# Shaping a helical minibinder against RuvA

A proline in a surface loop, flanked by a leucine and a glycine, marks one end of the site we are studying. Its rigid ring offers a nonpolar face, and the neighbouring backbone has polar groups available for hydrogen bonds. The target is RuvA, a subunit of the Holliday junction branch migration complex, here from Bacteria candidate phyla; the sequence may cover just one domain.

Target sequence: MIGSLKGIVSEVLPGFMLLDVDGVGYRVHASVPTLASCVSGEERRLYIHDHVREDSRDLYGFPTAADLAMFERLISISGIGPKAALTLLSVGSVEIIRRAIMAGDIALLTSVPGVGTKTAQKIVLEMKGQLVDEPGESMEDRDVVEALMSLGYASAQARAALKQVDVTVTDTSERIRLALKNLSKR

Starting binder, 64 residues: SEKEEAIRQMMKILVRYYKNHAEDYDPEAIIDELKAVLRLYAKAQGYSDEEFQEYWKELQEMLQ

A model of the two together, with the target as the first chain:
Amino acid sequence: MIGSLKGIVSEVLPGFMLLDVDGVGYRVHASVPTLASCVSGEERRLYIHDHVREDSRDLYGFPTAADLAMFERLISISGIGPKAALTLLSVGSVEIIRRAIMAGDIALLTSVPGVGTKTAQKIVLEMKGQLVDEPGESMEDRDVVEALMSLGYASAQARAALKQVDVTVTDTSERIRLALKNLSKR
Amino acid sequence: SEKEEAIRQMMKILVRYYKNHAEDYDPEAIIDELKAVLRLYAKAQGYSDEEFQEYWKELQEMLQ
Repeated sequence: MIGSLKGIVSEVLPGFMLLDVDGVGYRVHASVPTLASCVSGEERRLYIHDHVREDSRDLYGFPTAADLAMFERLISISGIGPKAALTLLSVGSVEIIRRAIMAGDIALLTSVPGVGTKTAQKIVLEMKGQLVDEPGESMEDRDVVEALMSLGYASAQARAALKQVDVTVTDTSERIRLALKNLSKR
Repeated sequence: SEKEEAIRQMMKILVRYYKNHAEDYDPEAIIDELKAVLRLYAKAQGYSDEEFQEYWKELQEMLQ
């Protein structure tokens, strides 16, 4: 499974780019804003969803790991395919989609061709509890929360403990240590 | 405003995408895709349908 590719953008075409990695031209599907931001000859890293089916294999490329994670969550839901998920991510940021899901904003989700009310409701229902990120939470704080969860704490416990850590402490390892201290009563 | 600057930057990106591909590929299919992207972006930024139609008309003029 291909998880990321770093190479030279050799061509940009409708719906995909060719990404040259040491002489191999990968066909990488991407959103219109992502494709439009690419310049032929530029080196680019993309995070890849390697979409393998019995009769097809398609690569979907994203500028950030957060975009890839949201795409993979979206397509895991029955009724939403890769094209609709790419279009949703064209809104400019993952934060907008995450916020819409958390708020139950059916109207935004149904704005995408091929996403009906039933599918939008399913997205909200199935994903609302799965999202780890909080509004305004930094990538570093997300890393701390994920580390605490890997040690067996619930996300709500981890976030509550992290909130007690002095905001002037910026080192991720030290924030983990202090949050663990807050969680450990024994 | 930051909001108006953001949608105009998106419009410039979409116009560049069209101009890069319209001579070699189906321009009507490309235009349909641009409209869907701009409509979704505008709704996400809190624009009304009426405001979207005004930006879409302006974008279409920029394609010429």

Every structure here, and every gain, loss or tie, is a computational estimate rather than a measurement. Each design makes substitutions in the running best and is compared with it. At the start, the binder's helix 1 lies along target residues V12 to G15 and V32 to A36, while helix 2 reaches the region from T87 to P113.

## Helix 1 and the target's proline loop

What happens with M to N at position 10, in helix 1?

Result: The substitution is predicted to weaken binding, so M10 stays. The methionine rests against target P33, whereas the asparagine design has no reliable docked structure. A short, polar amide is probably a poor stand-in for a flexible nonpolar chain beside a proline ring.

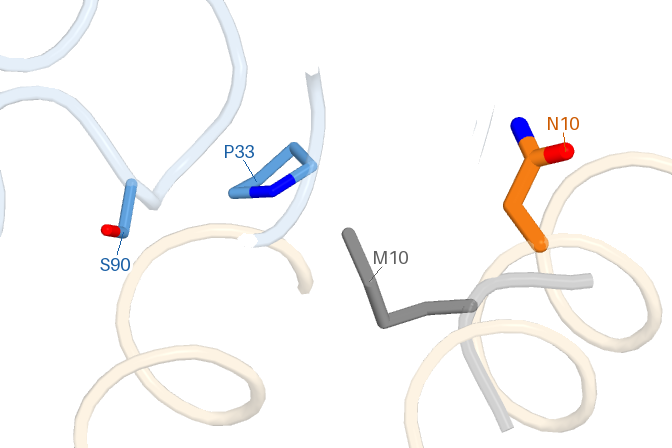
M to N at position 10 near target P33 and S90, with the old side chain in gray, the new one in orange and target residues in blue. Each close-up shows one of several predicted models, with close polar atoms joined by dashes; a bond that most other predictions lack is treated as absent in the text.

How about Y to K at position 17 in helix 1, together with K to R at position 43 in helix 2?

Result: The pair underperforms in silico and is dropped. Binder Y17 hydrogen-bonds to the backbone of target G15 and lies against V32, L35 and A36. Binder K43 touches target A107, L108 and S111. The new design cannot be placed with confidence. Losing the aromatic ring looks like the harsher change, but this comparison cannot separate the two.

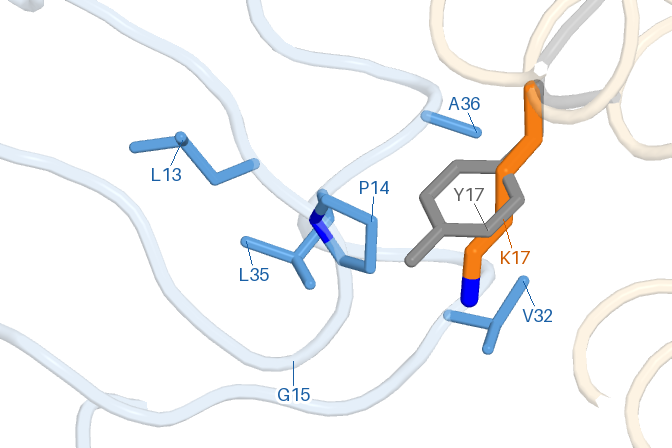
Y to K at position 17, laid onto the earlier design's pose, with target G15, V32, L35 and A36.

What do we get from H to F at position 21 in helix 1, plus E to D at position 33 in helix 2?

Result: This design is superior by the score, and both substitutions enter the running best. Phenylalanine meets the same target residues as histidine, V12, L13 and P14, with a wholly nonpolar ring that should suit them. Position 33 trades contact with target V32 for a salt bridge to K83. Meanwhile, binder R16 loses its hydrogen bond to the backbone of target A36, and binder L40 and A44 lose touch with target T87 and V91, respectively. Either substitution, or both, could account for the gain.

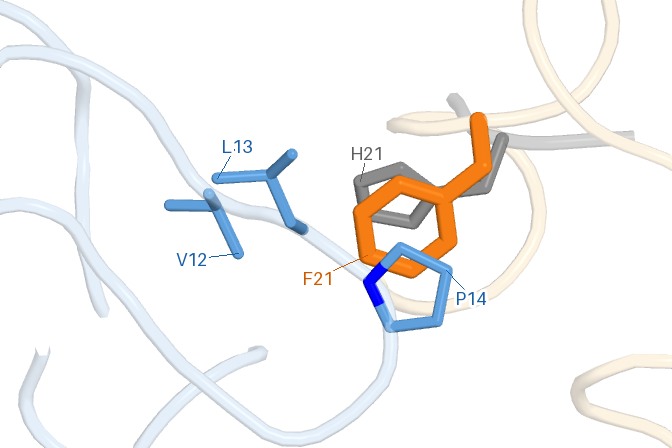
H to F at position 21, with target V12, L13 and P14.

Where does L to N at position 14, in helix 1, take us?

Result: It is predicted to weaken binding greatly, and L14 is retained. The leucine only grazes target V32, yet its replacement leaves no trustworthy pose. So small a contact hardly explains the loss. Perhaps leucine supports the binder's own fold, which polar asparagine, a poor helix former, would unsettle.

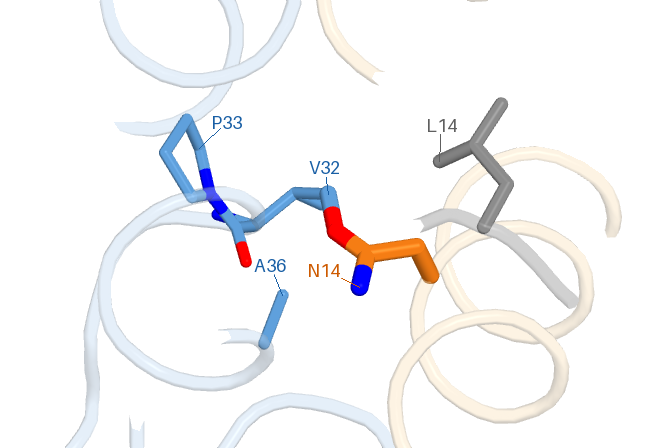
L to N at position 14, near target V32, P33 and A36.

And F to K at position 21?

Result: The design is far inferior by the score, so F21 remains. The ring's contacts with target V12, L13 and P14 give way to an uncertain docking. A flexible, charged side chain is probably ill suited to this nonpolar patch, where both phenylalanine and histidine can present a flat face.

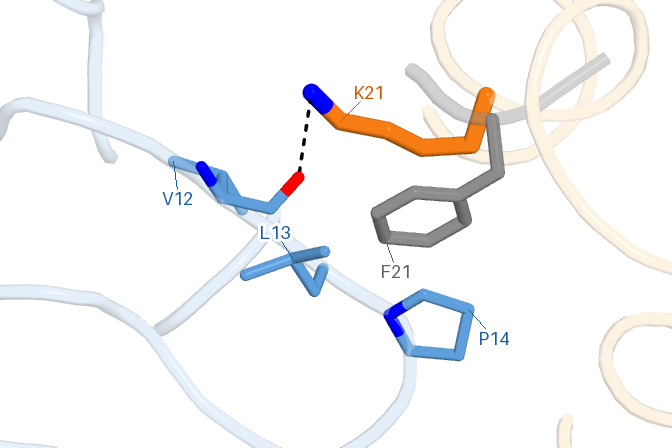
F to K at position 21, beside target V12, L13 and P14.

## Helix 2 and the connecting loop

What follows from D to T at position 24 in the binder's loop, combined with D to L at position 33?

Result: Together they are predicted to weaken binding, and neither is kept. Position 24 makes no lasting target contact in either form. Leucine at 33 gives up the salt bridge to target K83 and leans on V32, which binder V37 stops touching. New contacts from binder M10 to target V91 and binder R16 to target A36 do not compensate. The missing charge pair is a plausible cause, though the loop substitution may contribute.

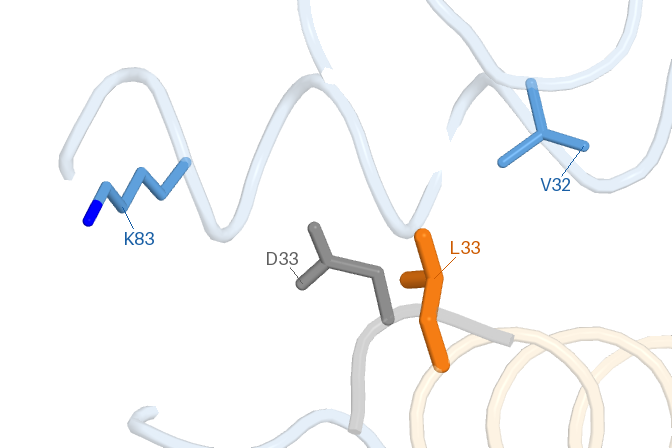
D to L at position 33, with target V32 and K83.

How does L to I at position 40, in helix 2, compare?

Result: Isoleucine outperforms leucine in silico and joins the running best. It keeps the contacts with target L88, V91, L108 and V112 and adds T87. Elsewhere, binder M10 gains contact with target P33, binder R39 with S111, and binder A44 with V91. These side chains are isomers, so the inference is about shape: branching nearer the backbone seems to seat the helix better in this hydrophobic pocket.

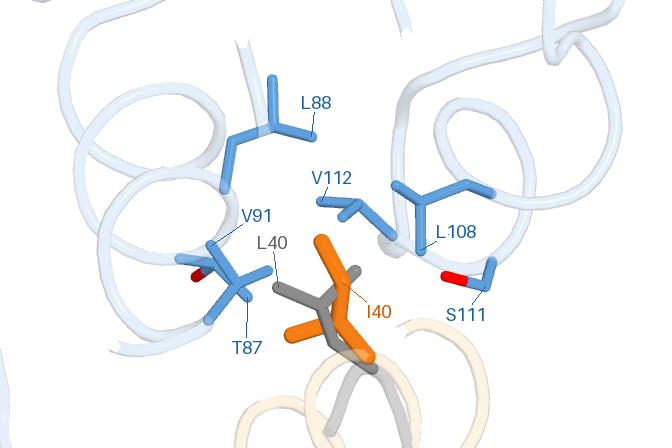
L to I at position 40, among target T87, L88, V91, L108, S111 and V112.

## Around target V12 and V32

What of Y to I at position 17, alongside F to Y at position 21?

Result: This combination underperforms badly in silico and is set aside. No dependable pose emerges to replace the contacts of binder Y17 around target G15 and V32, or those of binder F21 along target V12 to P14. Isoleucine cannot supply the side-chain hydrogen bond to G15, and tyrosine adds a polar group at a nonpolar patch. Either could hurt.

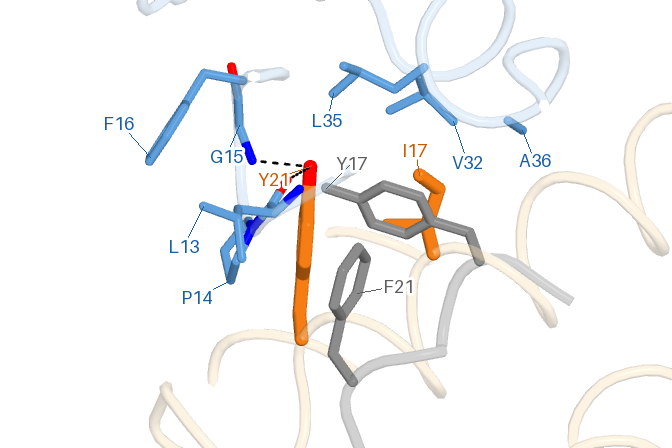
Y to I at position 17 and F to Y at position 21, near target L13, P14, G15, V32, L35 and A36.

What does V to I at position 37, in helix 2, do?

Result: Predicted binding is about unchanged, and the running best keeps V37. Valine touches target V32, P33 and S90; isoleucine retains V32 and S90. Nearby contacts reshuffle: binder M10 moves from target P33 to V91, binder I13 picks up P33, binder I40 exchanges L88 for S111, and binder R39 lets go of S111. The extra carbon appears to be accommodated without net benefit.

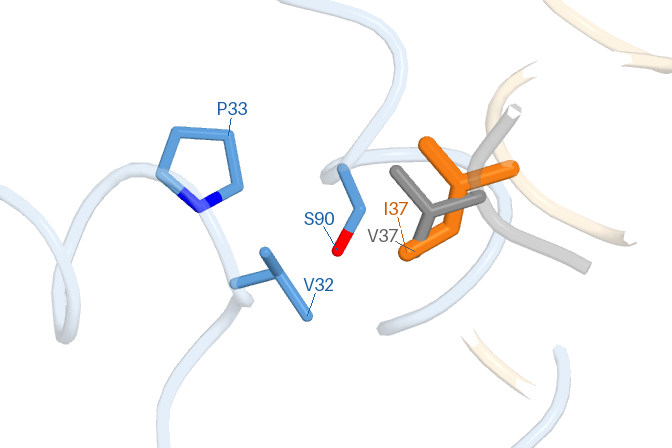
V to I at position 37, with target V32, P33 and S90.

What about I to F at position 13, in helix 1?

Result: Phenylalanine is much inferior by the score, so I13 stays. Isoleucine only brushes target P33 and A36, and the aromatic version has no convincing placement. The contacts alone do not explain this, but a bulky ring may crowd a spot where the helix passes close to the target.

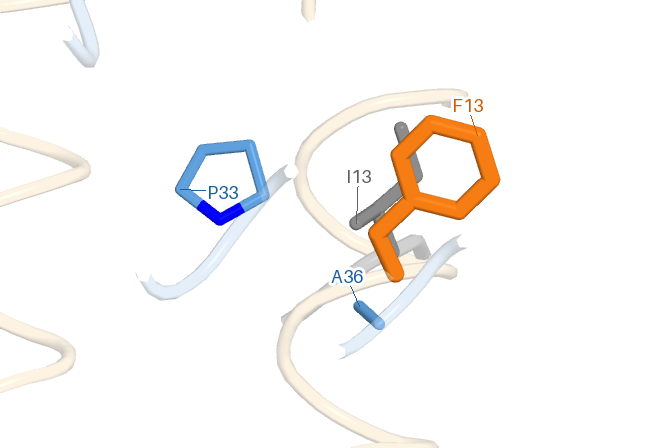
I to F at position 13, near target P33 and A36.

How does the binder respond to N to M at position 20, also in helix 1?

Result: The substitution is predicted to strengthen binding and is carried forward. Asparagine has no persistent target contact, while methionine reaches target V12. Binder K43 also gains target S111, though binder M10 loses P33. The longer nonpolar chain probably extends the hydrophobic patch already covered by binder F21.

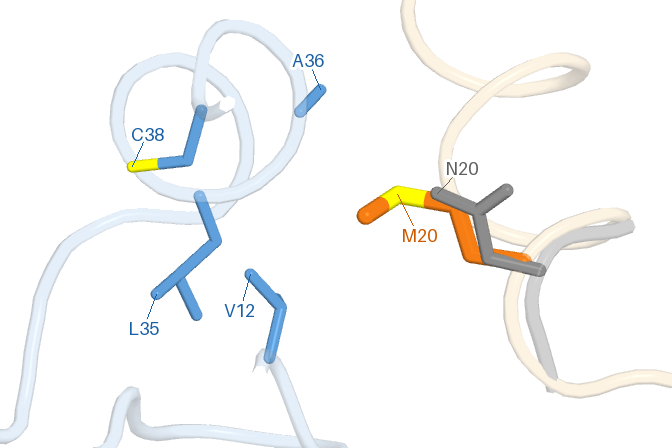
N to M at position 20, with target V12, L35, A36 and C38.

What happens with F to Y at position 21 on its own?

Result: It underperforms by a wide margin in silico, and F21 is kept. Tyrosine preserves the packing against target V12, L13 and P14 and even adds hydrogen bonds to the backbone of V12 and L13. The contact pattern therefore does not explain the drop. The hydroxyl may cost more to strip of water, or to fit in, than those bonds repay. Additional hydrogen bonds need not make a better design.

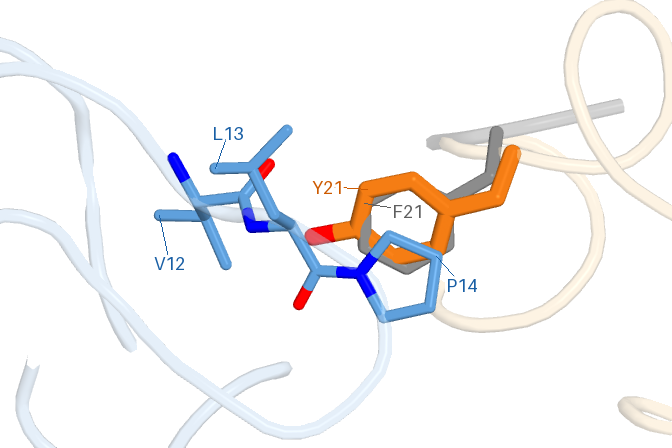
F to Y at position 21, against target V12, L13 and P14.

And Y to K at position 17 on its own?

Result: A large weakening of binding is predicted, so Y17 remains. With the hydrogen bond to target G15 and the ring's packing on V32, L35 and A36 removed, the binder has no well-defined pose. This substitution is damaging without any change at position 43. Tyrosine seems to suit the spot by combining a broad nonpolar face with a polar tip, which neither lysine nor isoleucine reproduces.

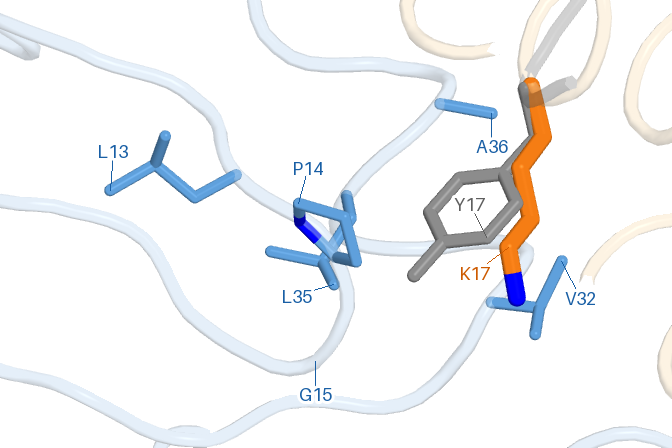
Y to K at position 17, near target G15, V32, L35 and A36.

## Along helix 2 and across to target P33

Where does R to H at position 39, in helix 2, leave us?

Result: The two are roughly level by the score, and R39 stays in the running best. Both side chains touch target S111, although binder K43 loses target A107 in the histidine design. This contact apparently needs neither arginine's length nor its full positive charge.

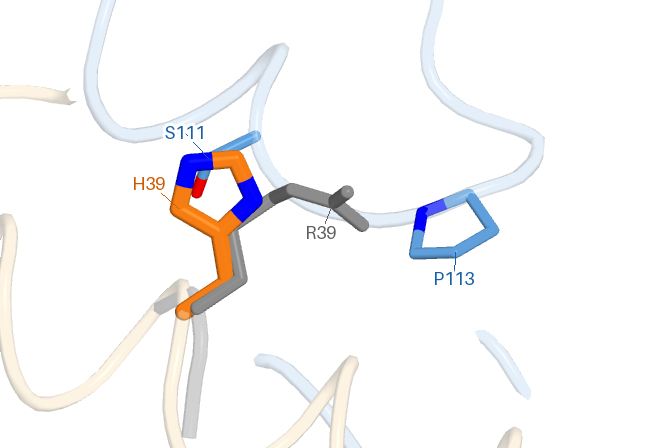
R to H at position 39, with target S111 and P113.

What comes of Y to S at position 41, in the same helix?

Result: Serine outperforms tyrosine in silico and is adopted. Tyrosine lies against target V91, whereas serine only skims S90 and V91. Over on helix 1, however, binder M10 and I13 both gain contact with target P33. Removing the large ring may let that helix settle closer, so a side chain that touches the target is not necessarily helping.

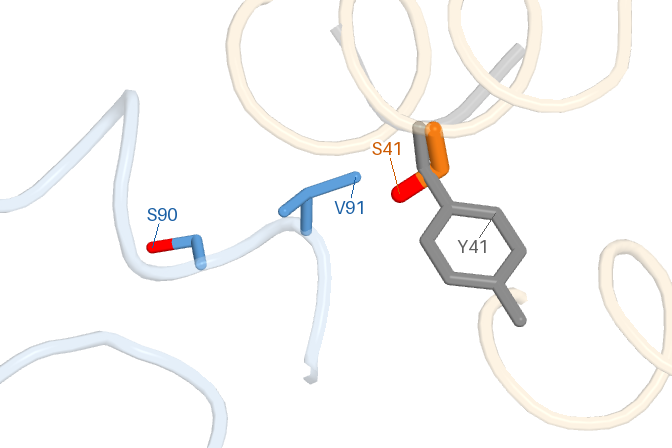
Y to S at position 41, beside target S90 and V91.

What about P to A at position 27, near the start of helix 2?

Result: Predicted binding barely moves, and P27 is retained. Neither residue makes sustained contact with the target. Proline is often comfortable in the first turn of a helix, so alanine may have little to improve.

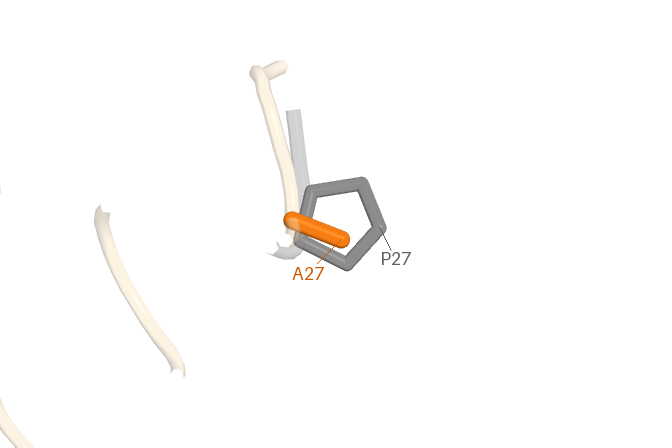
P to A at position 27, with no target residue close enough to be drawn.

What do M to N at position 10 and A to T at position 36, in helix 2, do together?

Result: The design is inferior by the score, and both substitutions are discarded. Position 10 loses target P33 and only just reaches V91, while threonine touches target P113 as alanine does. Binder R16 gains a backbone hydrogen bond to target A36, binder M20 also meets that residue, and binder A44 reaches target L108. Against this, binder D33 loses its salt bridge to target K83, binder R39 loses S111, and binder I40 loses L88. The decline agrees with the earlier asparagine design, but threonine's share is unresolved.

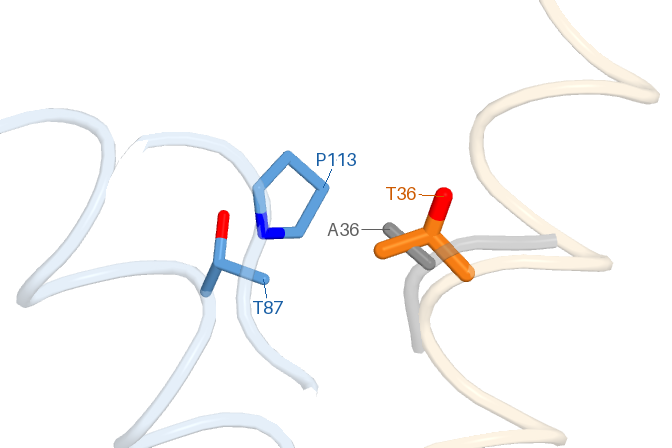
A to T at position 36, with target T87 and P113.

## The whole interface

The overall best carries N to M at position 20, H to F at 21, E to D at 33, L to I at 40 and Y to S at 41. It is far superior to the start by the score, and its interface is predicted with confidence.

Final binder: SEKEEAIRQMMKILVRYYKMFAEDYDPEAIIDDLKAVLRISAKAQGYSDEEFQEYWKELQEMLQ

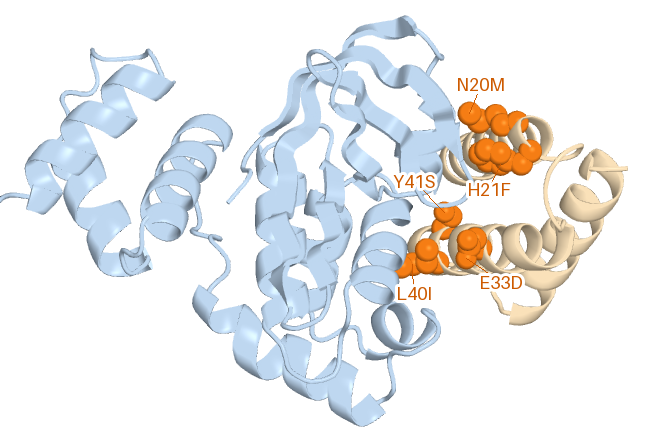
The final complex, with the target in pale blue, the binder in pale orange and side chains that differ from the start as orange spheres.

What does this target want from a binder? On helix 1, the predictions favor tyrosine at 17, hydrogen-bonded to target G15 and covering V32, L35 and A36. They also favor phenylalanine at 21 against target V12 to P14, with methionine at 20 extending that nonpolar cover, and methionine at 10 beside target P33.

On helix 2, they favor isoleucine at 40, in the pocket formed by target L88, V91, L108 and V112, and a small serine at 41. Aspartate at 33, paired with target K83, looks useful, although its effect is never isolated. There is some latitude at 27 (proline or alanine), 37 (valine or isoleucine) and 39 (arginine or histidine).

The predictions argue against lysine at 17 or 21, tyrosine at 21, asparagine at 10 or 14, and phenylalanine at 13. Even a residue that hardly meets the target can matter, and the fit of a side chain appears to count for more than the number of contacts it makes.